# Shaping a minibinder for a phosphotransferase IIA protein

A phenylalanine projects from the middle of a helical surface on the lichenan-specific phosphotransferase enzyme IIA component of Clostridium. To one side lie an arginine and two histidines, and to the other a hydrophobic strip runs toward the C-terminus.

Target sequence: MEETVLNLIMHTGEARMYAAEAISSAKSNDYIKAKKLIQKANEELGYAHNSQSSIIQGEKEKENNEISLLLMHGEDHLMTVMLFIDIAREIVEVYEKFSNI

Starting minibinder, 92 residues: SKKEKKLLKKFAEEDLEALDKLLDIVEILESLAKSKEQKKIVKRIKKKVKLAVKFLKKLIYGGIEEALEVVEELKELKKEEKEEQKEEAAAQ

Here is the predicted structure of the unmutated complex.
Amino acid sequence: MEETVLNLIMHTGEARMYAAEAISSAKSNDYIKAKKLIQKANEELGYAHNSQSSIIQGEKEKENNEISLLLMHGEDHLMTVMLFIDIAREIVEVYEKFSNI
Amino acid sequence: SKKEKKLLKKFAEEDLEALDKLLDIVEILESLAKSKEQKKIVKRIKKKVKLAVKFLKKLIYGGIEEALEVVEELKELKKEEKEEQKEEAAAQ
Repeated sequence: MEETVLNLIMHTGEARMYAAEAISSAKSNDYIKAKKLIQKANEELGYAHNSQSSIIQGEKEKENNEISLLLMHGEDHLMTVMLFIDIAREIVEVYEKFSNI
Repeated sequence: SKKEKKLLKKFAEEDLEALDKLLDIVEILESLAKSKEQKKIVKRIKKKVKLAVKFLKKLIYGGIEEALEVVEELKELKKEEKEEQKEEAAAQ
């Protein structure tokens, strides 16, 4: 349980870092690298979703109130990171479109 | 555990700081947007960033019900974006 939550935190943190690096790469006109970094961010988000699914199954078996609060924070963090990646992807696309004009 | 709760809250605050930096980037893009299409795209991104910031602030300082209301707004914005992209593609 505790290891699964730490994996969730690690993967979401890495996803956010990849998305931030993608924006920095787009600012430097390296759009190929930026798109690869968005891909890596989405892969890490997928791993985070797998960790969240494991937490949900564990909570169903235990029915612990502290685990329920942890699930809510984990789901909110996943949604936040997903939004960050989506916004970063759009920013990368805008940098590329603006550079062609 | 209590330690894990503190880490999750810290990540939410770091996510908020990261989103604030994205808002700064969007403001730069607004100043660079020249065409009507560019301005529309940047305005859409700005609205999405502002809603994400609103969601996190409600999560950190408010209640879960208020944060979930913002999620519904974000879902509607994303649905509208997909429909607009489909209409634009079909018009070409």

That phenylalanine is the target's Phe84. The binder lays its first helix across it, with the second and third helices covering the neighboring surface. All structures and outcomes here come from computed predictions, with no affinity measured. Each design makes substitutions in the parent sequence, meaning the best binder so far.

## The center and its charged flanks

Lys48, on the binder's second helix, forms salt bridges with the target's Asp86 and Glu90 and lies against its Ile87. What does K48Y do? The design is predicted to bind worse and is dropped. The model cannot place it reliably, but a neutral ring would presumably forfeit both salt bridges.

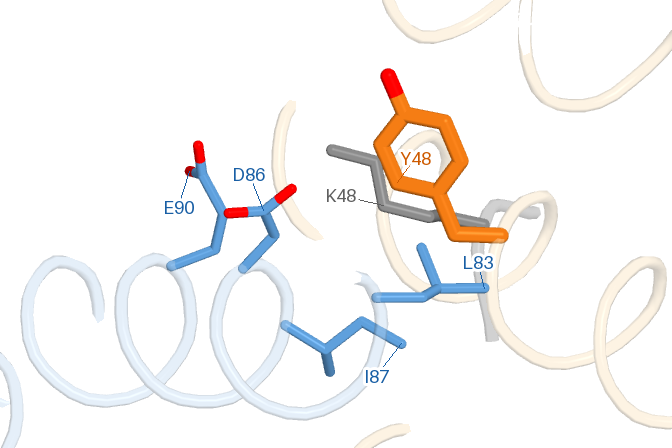
K48Y beside target Asp86, Ile87 and Glu90, with the old side chain gray, the new one orange and target residues blue. Dashes in these pictures mark polar contacts in a single prediction; the description keeps to bonds found in a majority of the models.

Asp15, on the binder's first helix, pairs with target Arg16, hydrogen-bonds to target His77 and touches target Thr80. How does D15G fare? Predicted affinity decreases, so aspartate stays. No dependable pose emerges, though glycine probably costs both polar contacts and helix stability.

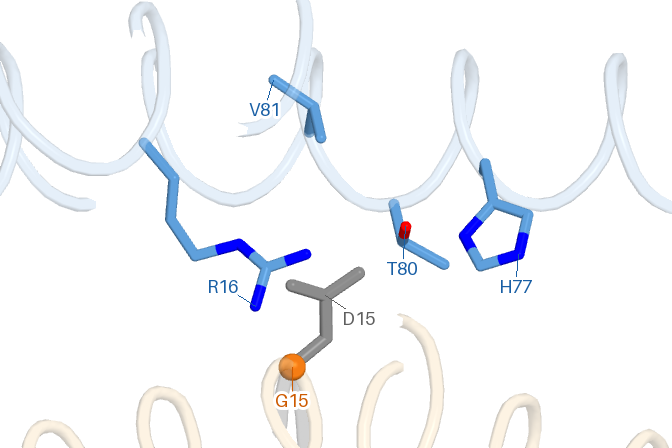
D15G near target Arg16, His77 and Thr80.

The binder's Leu19, a turn farther along, only grazes target Phe84. What follows from L19Y? This is a better predicted binder and becomes the parent sequence. Tyr19 rests against the target's Phe84 and Ile87 and hydrogen-bonds to its backbone at Thr80 and Phe84. The ring likely fills space that leucine leaves open, while the hydroxyl anchors it.

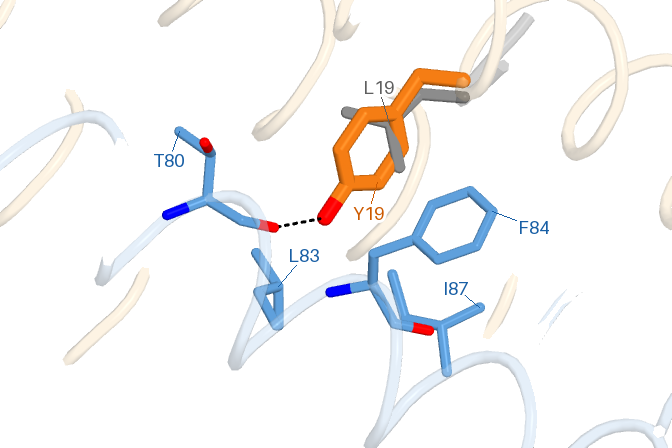
L19Y with target Thr80, Phe84 and Ile87.

## Along the hydrophobic strip

Gln38, on the binder's second helix, touches target Phe98 and Ile101. Does Q38E matter? The score is about level, and the parent sequence stands. Glu38 keeps only the Phe98 contact and finds no charged partner, which may explain the lack of effect.

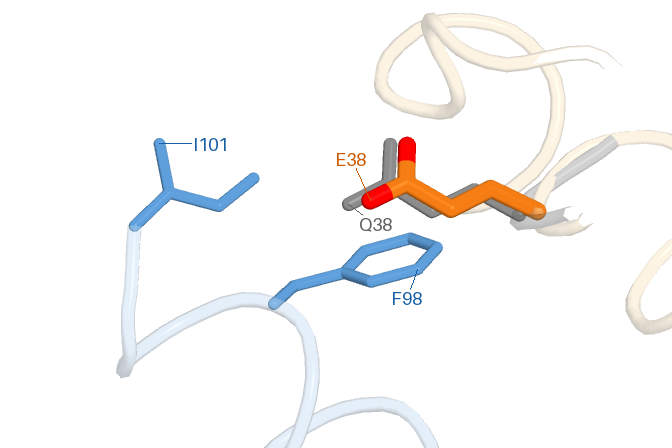
Q38E beside target Phe98 and Ile101.

On the binder's first helix, Glu14 pairs with target Arg16, Tyr19 sits against target Phe84, Ile25 meets target Lys27 and Ile91, and Leu29 covers target Ile91, Val94 and Tyr95. What happens with E14N, Y19E, I25V and L29F? The design is far inferior by the score and is discarded. Its placement is uncertain. Trading tyrosine for a charge beside hydrophobic residues is a plausible cause, but any of the four could contribute.

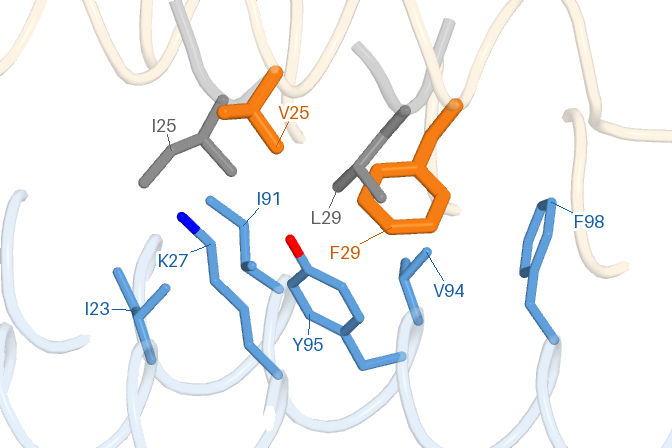
L29F and I25V facing target Lys27, Ile91, Val94 and Tyr95.

The binder's Leu8 touches target Leu70 and His73, its Leu22 touches target Phe84 and Ile87, and its loop residue Ala33 touches target Phe98. How do L8P, L22N and A33W fare together? Predicted affinity decreases sharply, and none is kept. The model settles on no trustworthy arrangement. Proline may disrupt the first helix and asparagine may suit the hydrophobic center poorly, though neither is tested alone.

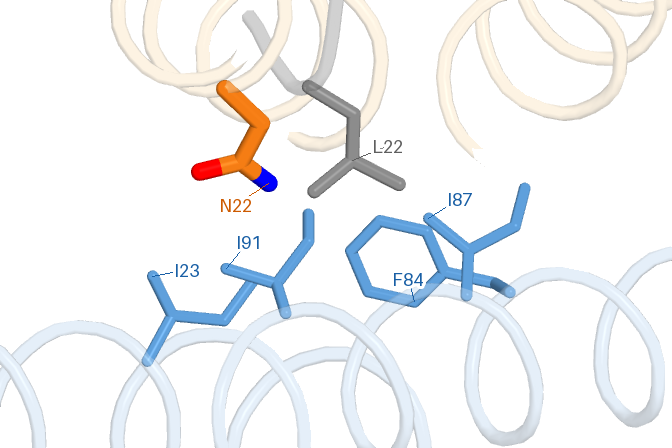
L22N near target Phe84, Ile87 and Ile91.

## The histidine patch and outlying contacts

The binder's Phe11 rests on target Ile9, Ala12 has no stable partner, Gln38 meets target Phe98 and Ile101, and third-helix Ile64 meets target Met72. What comes of F11E, A12N, Q38E and I64P? The design is predicted to bind better, and all four carry forward. Glu11 retains target Ile9, reaches target His77 and forms a salt bridge with target Arg16. Asn12 brushes the same histidine, while Glu38 and Pro64 keep target Phe98 and Met72, respectively. The new charge pair is an appealing explanation, but the gain belongs to the group.

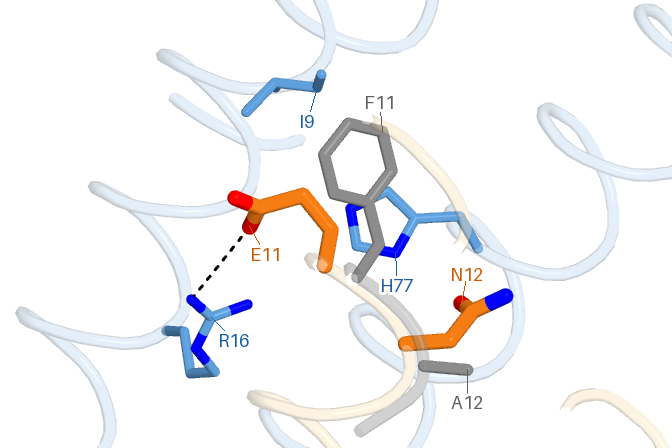
F11E and A12N with target Ile9, Arg16 and His77.

The binder's Asp15 bonds with target Arg16, His77 and Thr80, and Leu29 covers the hydrophobic strip. Its Ile45 touches target Glu90, which also lies near the binder's like-charged Glu81. Where do D15Q, L29K, I45L and E81T lead? Predicted affinity hardly moves, so they are not adopted. Gln15 hydrogen-bonds to target Arg16, Lys29 leaves target Ile91 but reaches the backbone of target Ile101, and Leu45 adds target Ile87. Thr81 removes a likely repulsion, so gains and losses may cancel.

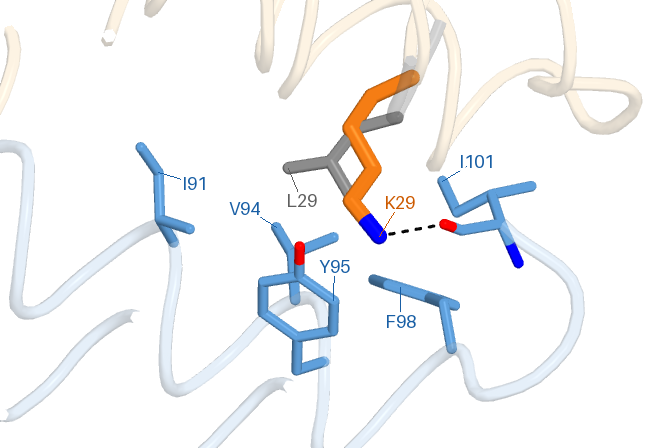
L29K among target Val94, Tyr95 and Ile101.

The binder's Leu8 now touches target Val5, Ile9 and His73, while Asp15 keeps its polar partners. What about L8I and D15E? The pair is superior by the score and enters the parent sequence. Ile8 lies against target Leu69 and His73, and binder Lys5 also reaches that leucine. Glu15 hydrogen-bonds to target His77 and Thr80 and leans on the latter, though it lacks the Arg16 salt bridge in this model. A closer fit at either position may be responsible.

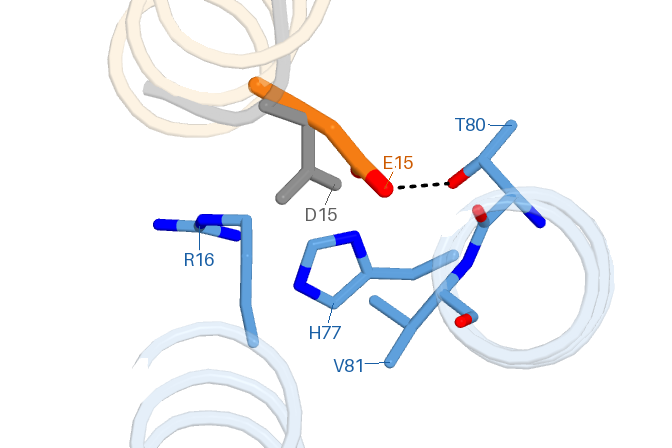
D15E beside target Arg16, His77 and Thr80.

## Packing around the center

The binder's Leu7 skims target Ile9, Glu38 touches target Phe98, and second-helix Phe55 spans target Asp76, Met79 and Thr80. What do L7Y, E38Q and F55I yield? They give a poorer predicted binder, which is set aside. Tyr7 settles on target Ile9 and Gln38 keeps target Phe98, but Ile55 scarcely reaches target Thr80 and Leu83. Losing the broad ring may outweigh the added contacts.

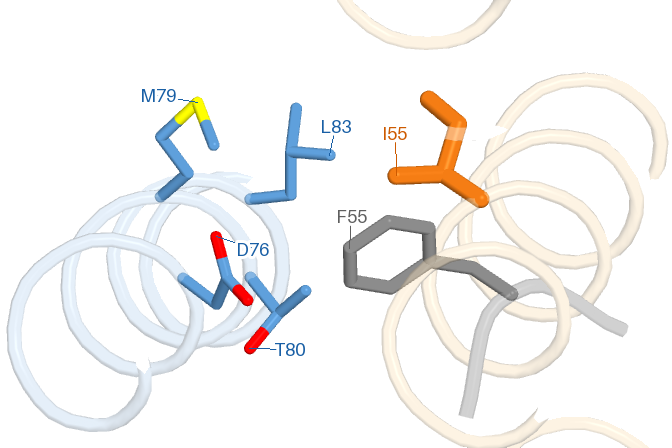
F55I near target Asp76, Met79, Thr80 and Leu83.

The binder's Ala18 touches target Phe84, and its Ile25 touches target Ile91. How does the site receive A18Q and I25Y? By the model, this design is less likely to bind, and the parent sequence remains. Gln18 adds target Arg16, while Tyr25 exchanges target Ile91 for Ile23 and Tyr95. Binder Leu74 loses target Leu83, suggesting that the extra bulk shifts the fit.

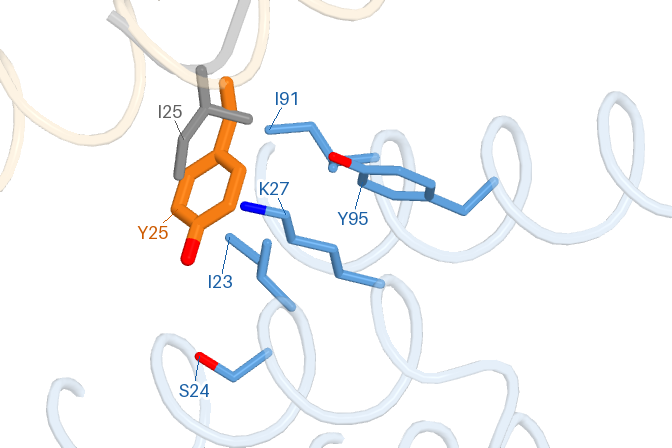
I25Y with target Ile23, Ile91 and Tyr95.

## The rim and the supporting helices

Leu32, at the end of the binder's first helix, lightly brushes target Asn100 and Ile101, while third-helix Lys78 and Gln85 have no lasting target contact. What results from L32K, K78L and Q85K? Predicted affinity increases, and all three are kept. Lys32 lies against target Ile101 and makes a backbone hydrogen bond with target Asn100. Lys85 forms a salt bridge with target Glu90 despite the nearby target Arg89, and Leu78 stays unengaged. The new contacts at either end could explain the gain.

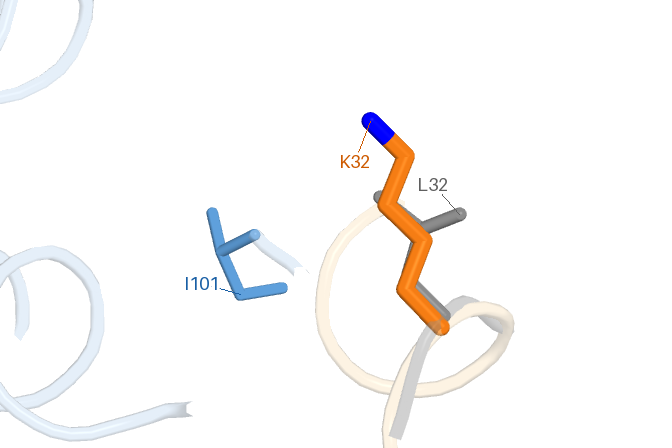
L32K beside target Ile101.

Glu69, on the binder's third helix, has no regular partner on the target. Does the charge reversal E69K register? The score is essentially unchanged, and glutamate stays. Lys69 finds no partner either, so the position is probably too remote to matter.

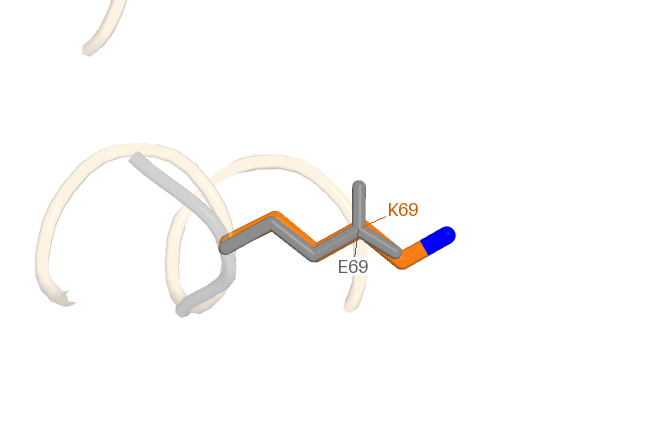
E69K, with no target residue near enough to draw.

The binder's Glu11 touches target Ile9 and now hydrogen-bonds to target His73. Glu38 meets target Phe98, and Phe55 covers target Asp76, Met79 and Thr80. What is the effect of E11K, E38K and F55M? The design is predicted to bind worse and is not retained. Lys11 sits near the positive target Arg16, Lys38 adds target Ile101, and Met55 keeps only target Thr80. Repulsion and reduced packing may both contribute.

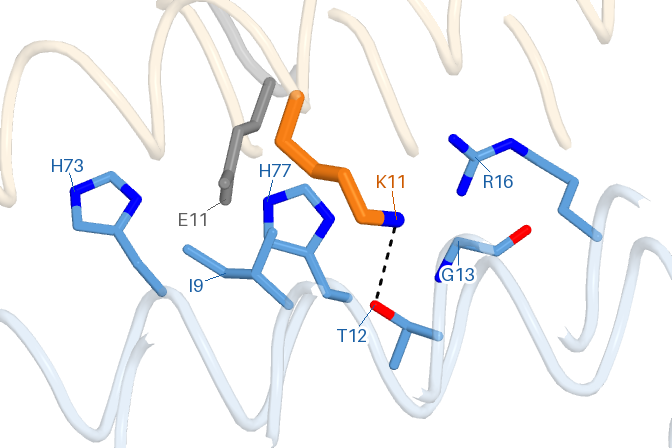
E11K near target Ile9, Arg16 and His73.

Ala52, on the binder's second helix, just reaches target Leu83, and Glu69 remains outside the interface. How do A52G and E69K compare with the parent sequence? Predicted binding is about the same, so neither is adopted. Gly52 still grazes that leucine, suggesting that alanine's methyl group adds little.

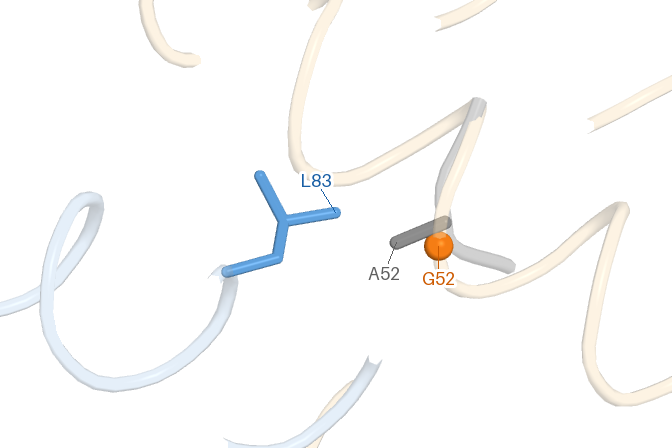
A52G beside target Leu83.

The binder's Lys32 engages target Asn100 and Ile101, loop residue Lys34 rests on the same asparagine, and Leu56 skims target Thr80. What do K32N, K34E and L56R bring? The result is inferior by the score and is left behind. Asn32 keeps target Ile101 without the backbone hydrogen bond, Glu34 hardly reaches target Asn100, and Arg56 leans on target Thr80. Contacts with target Leu69 and Leu70 are also lost, so both ends of the interface may loosen.

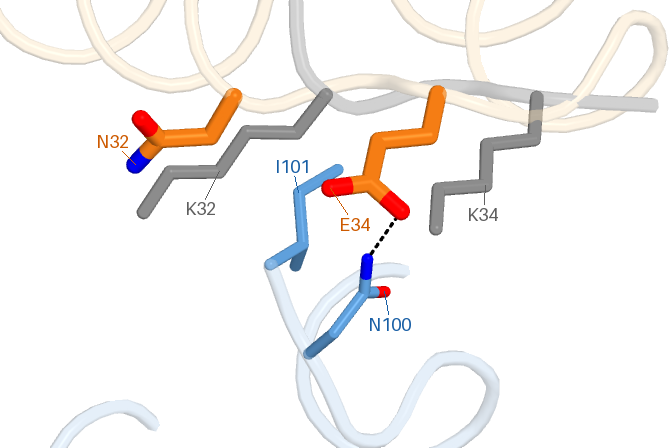
K32N and K34E with target Asn100 and Ile101.

Leu77, on the binder's third helix, makes no consistent target contact. What does L77H change? Predicted affinity stays about level, and leucine remains. The new histidine is likewise unengaged, which probably explains the result.

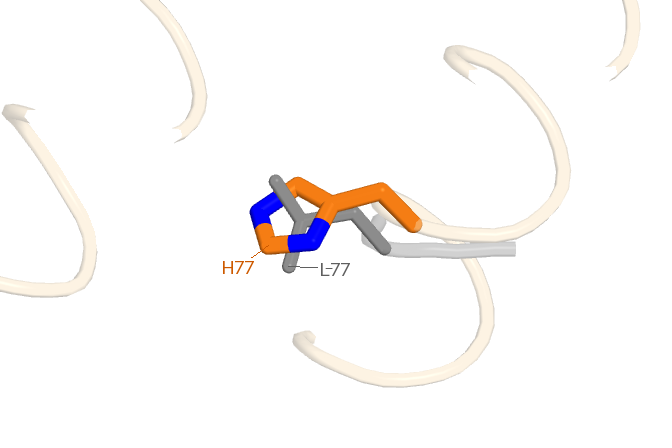
L77H, with no target residue within drawing range.

## What the target asks of a binder

The best design overall is the one that adds L32K, K78L and Q85K to the earlier L8I, F11E, A12N, D15E, L19Y, Q38E and I64P. It is a far better predicted binder than the start, with a confidently modelled interface.

Final sequence: SKKEKKLIKKENEEELEAYDKLLDIVEILESKAKSKEEKKIVKRIKKKVKLAVKFLKKLIYGGPEEALEVVEELKELLKEEKEEKKEEAAAQ

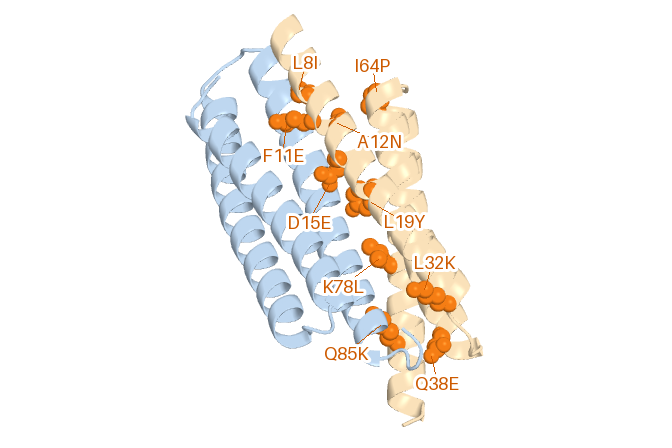
The final complex, with the target pale blue, the binder pale orange and side chains that differ from the start as orange spheres.

The predictions favor an aromatic and hydrophobic center. Binder Tyr19, the only gain traced to a single substitution, combines packing against target Phe84 with hydrogen bonds to the target backbone. The binder's small Ala18 and aliphatic Leu22, Ile25 and Leu29 follow the strip from target Phe84 to Tyr95, while its Phe55 covers target Asp76, Met79 and Thr80.

Around that center, they favor complementary charge: acidic residues at binder positions 11 and 15 facing target Arg16 and the histidines, and lysines at 48 and 85 facing the acidic patch of target Asp86 and Glu90. At the ends, binder Ile8 rests against target Leu69, and binder Lys32 holds the target's C-terminal tail.

They disfavor glycine at binder position 15 and tyrosine at 48. Grouped substitutions also argue, less directly, against proline at 8, lysine at 11, glutamate at 19, asparagine at 22, extra bulk at 18 and 25, and losing the ring at 55. The substitutions tried at 52, 69 and 77 make little predicted difference.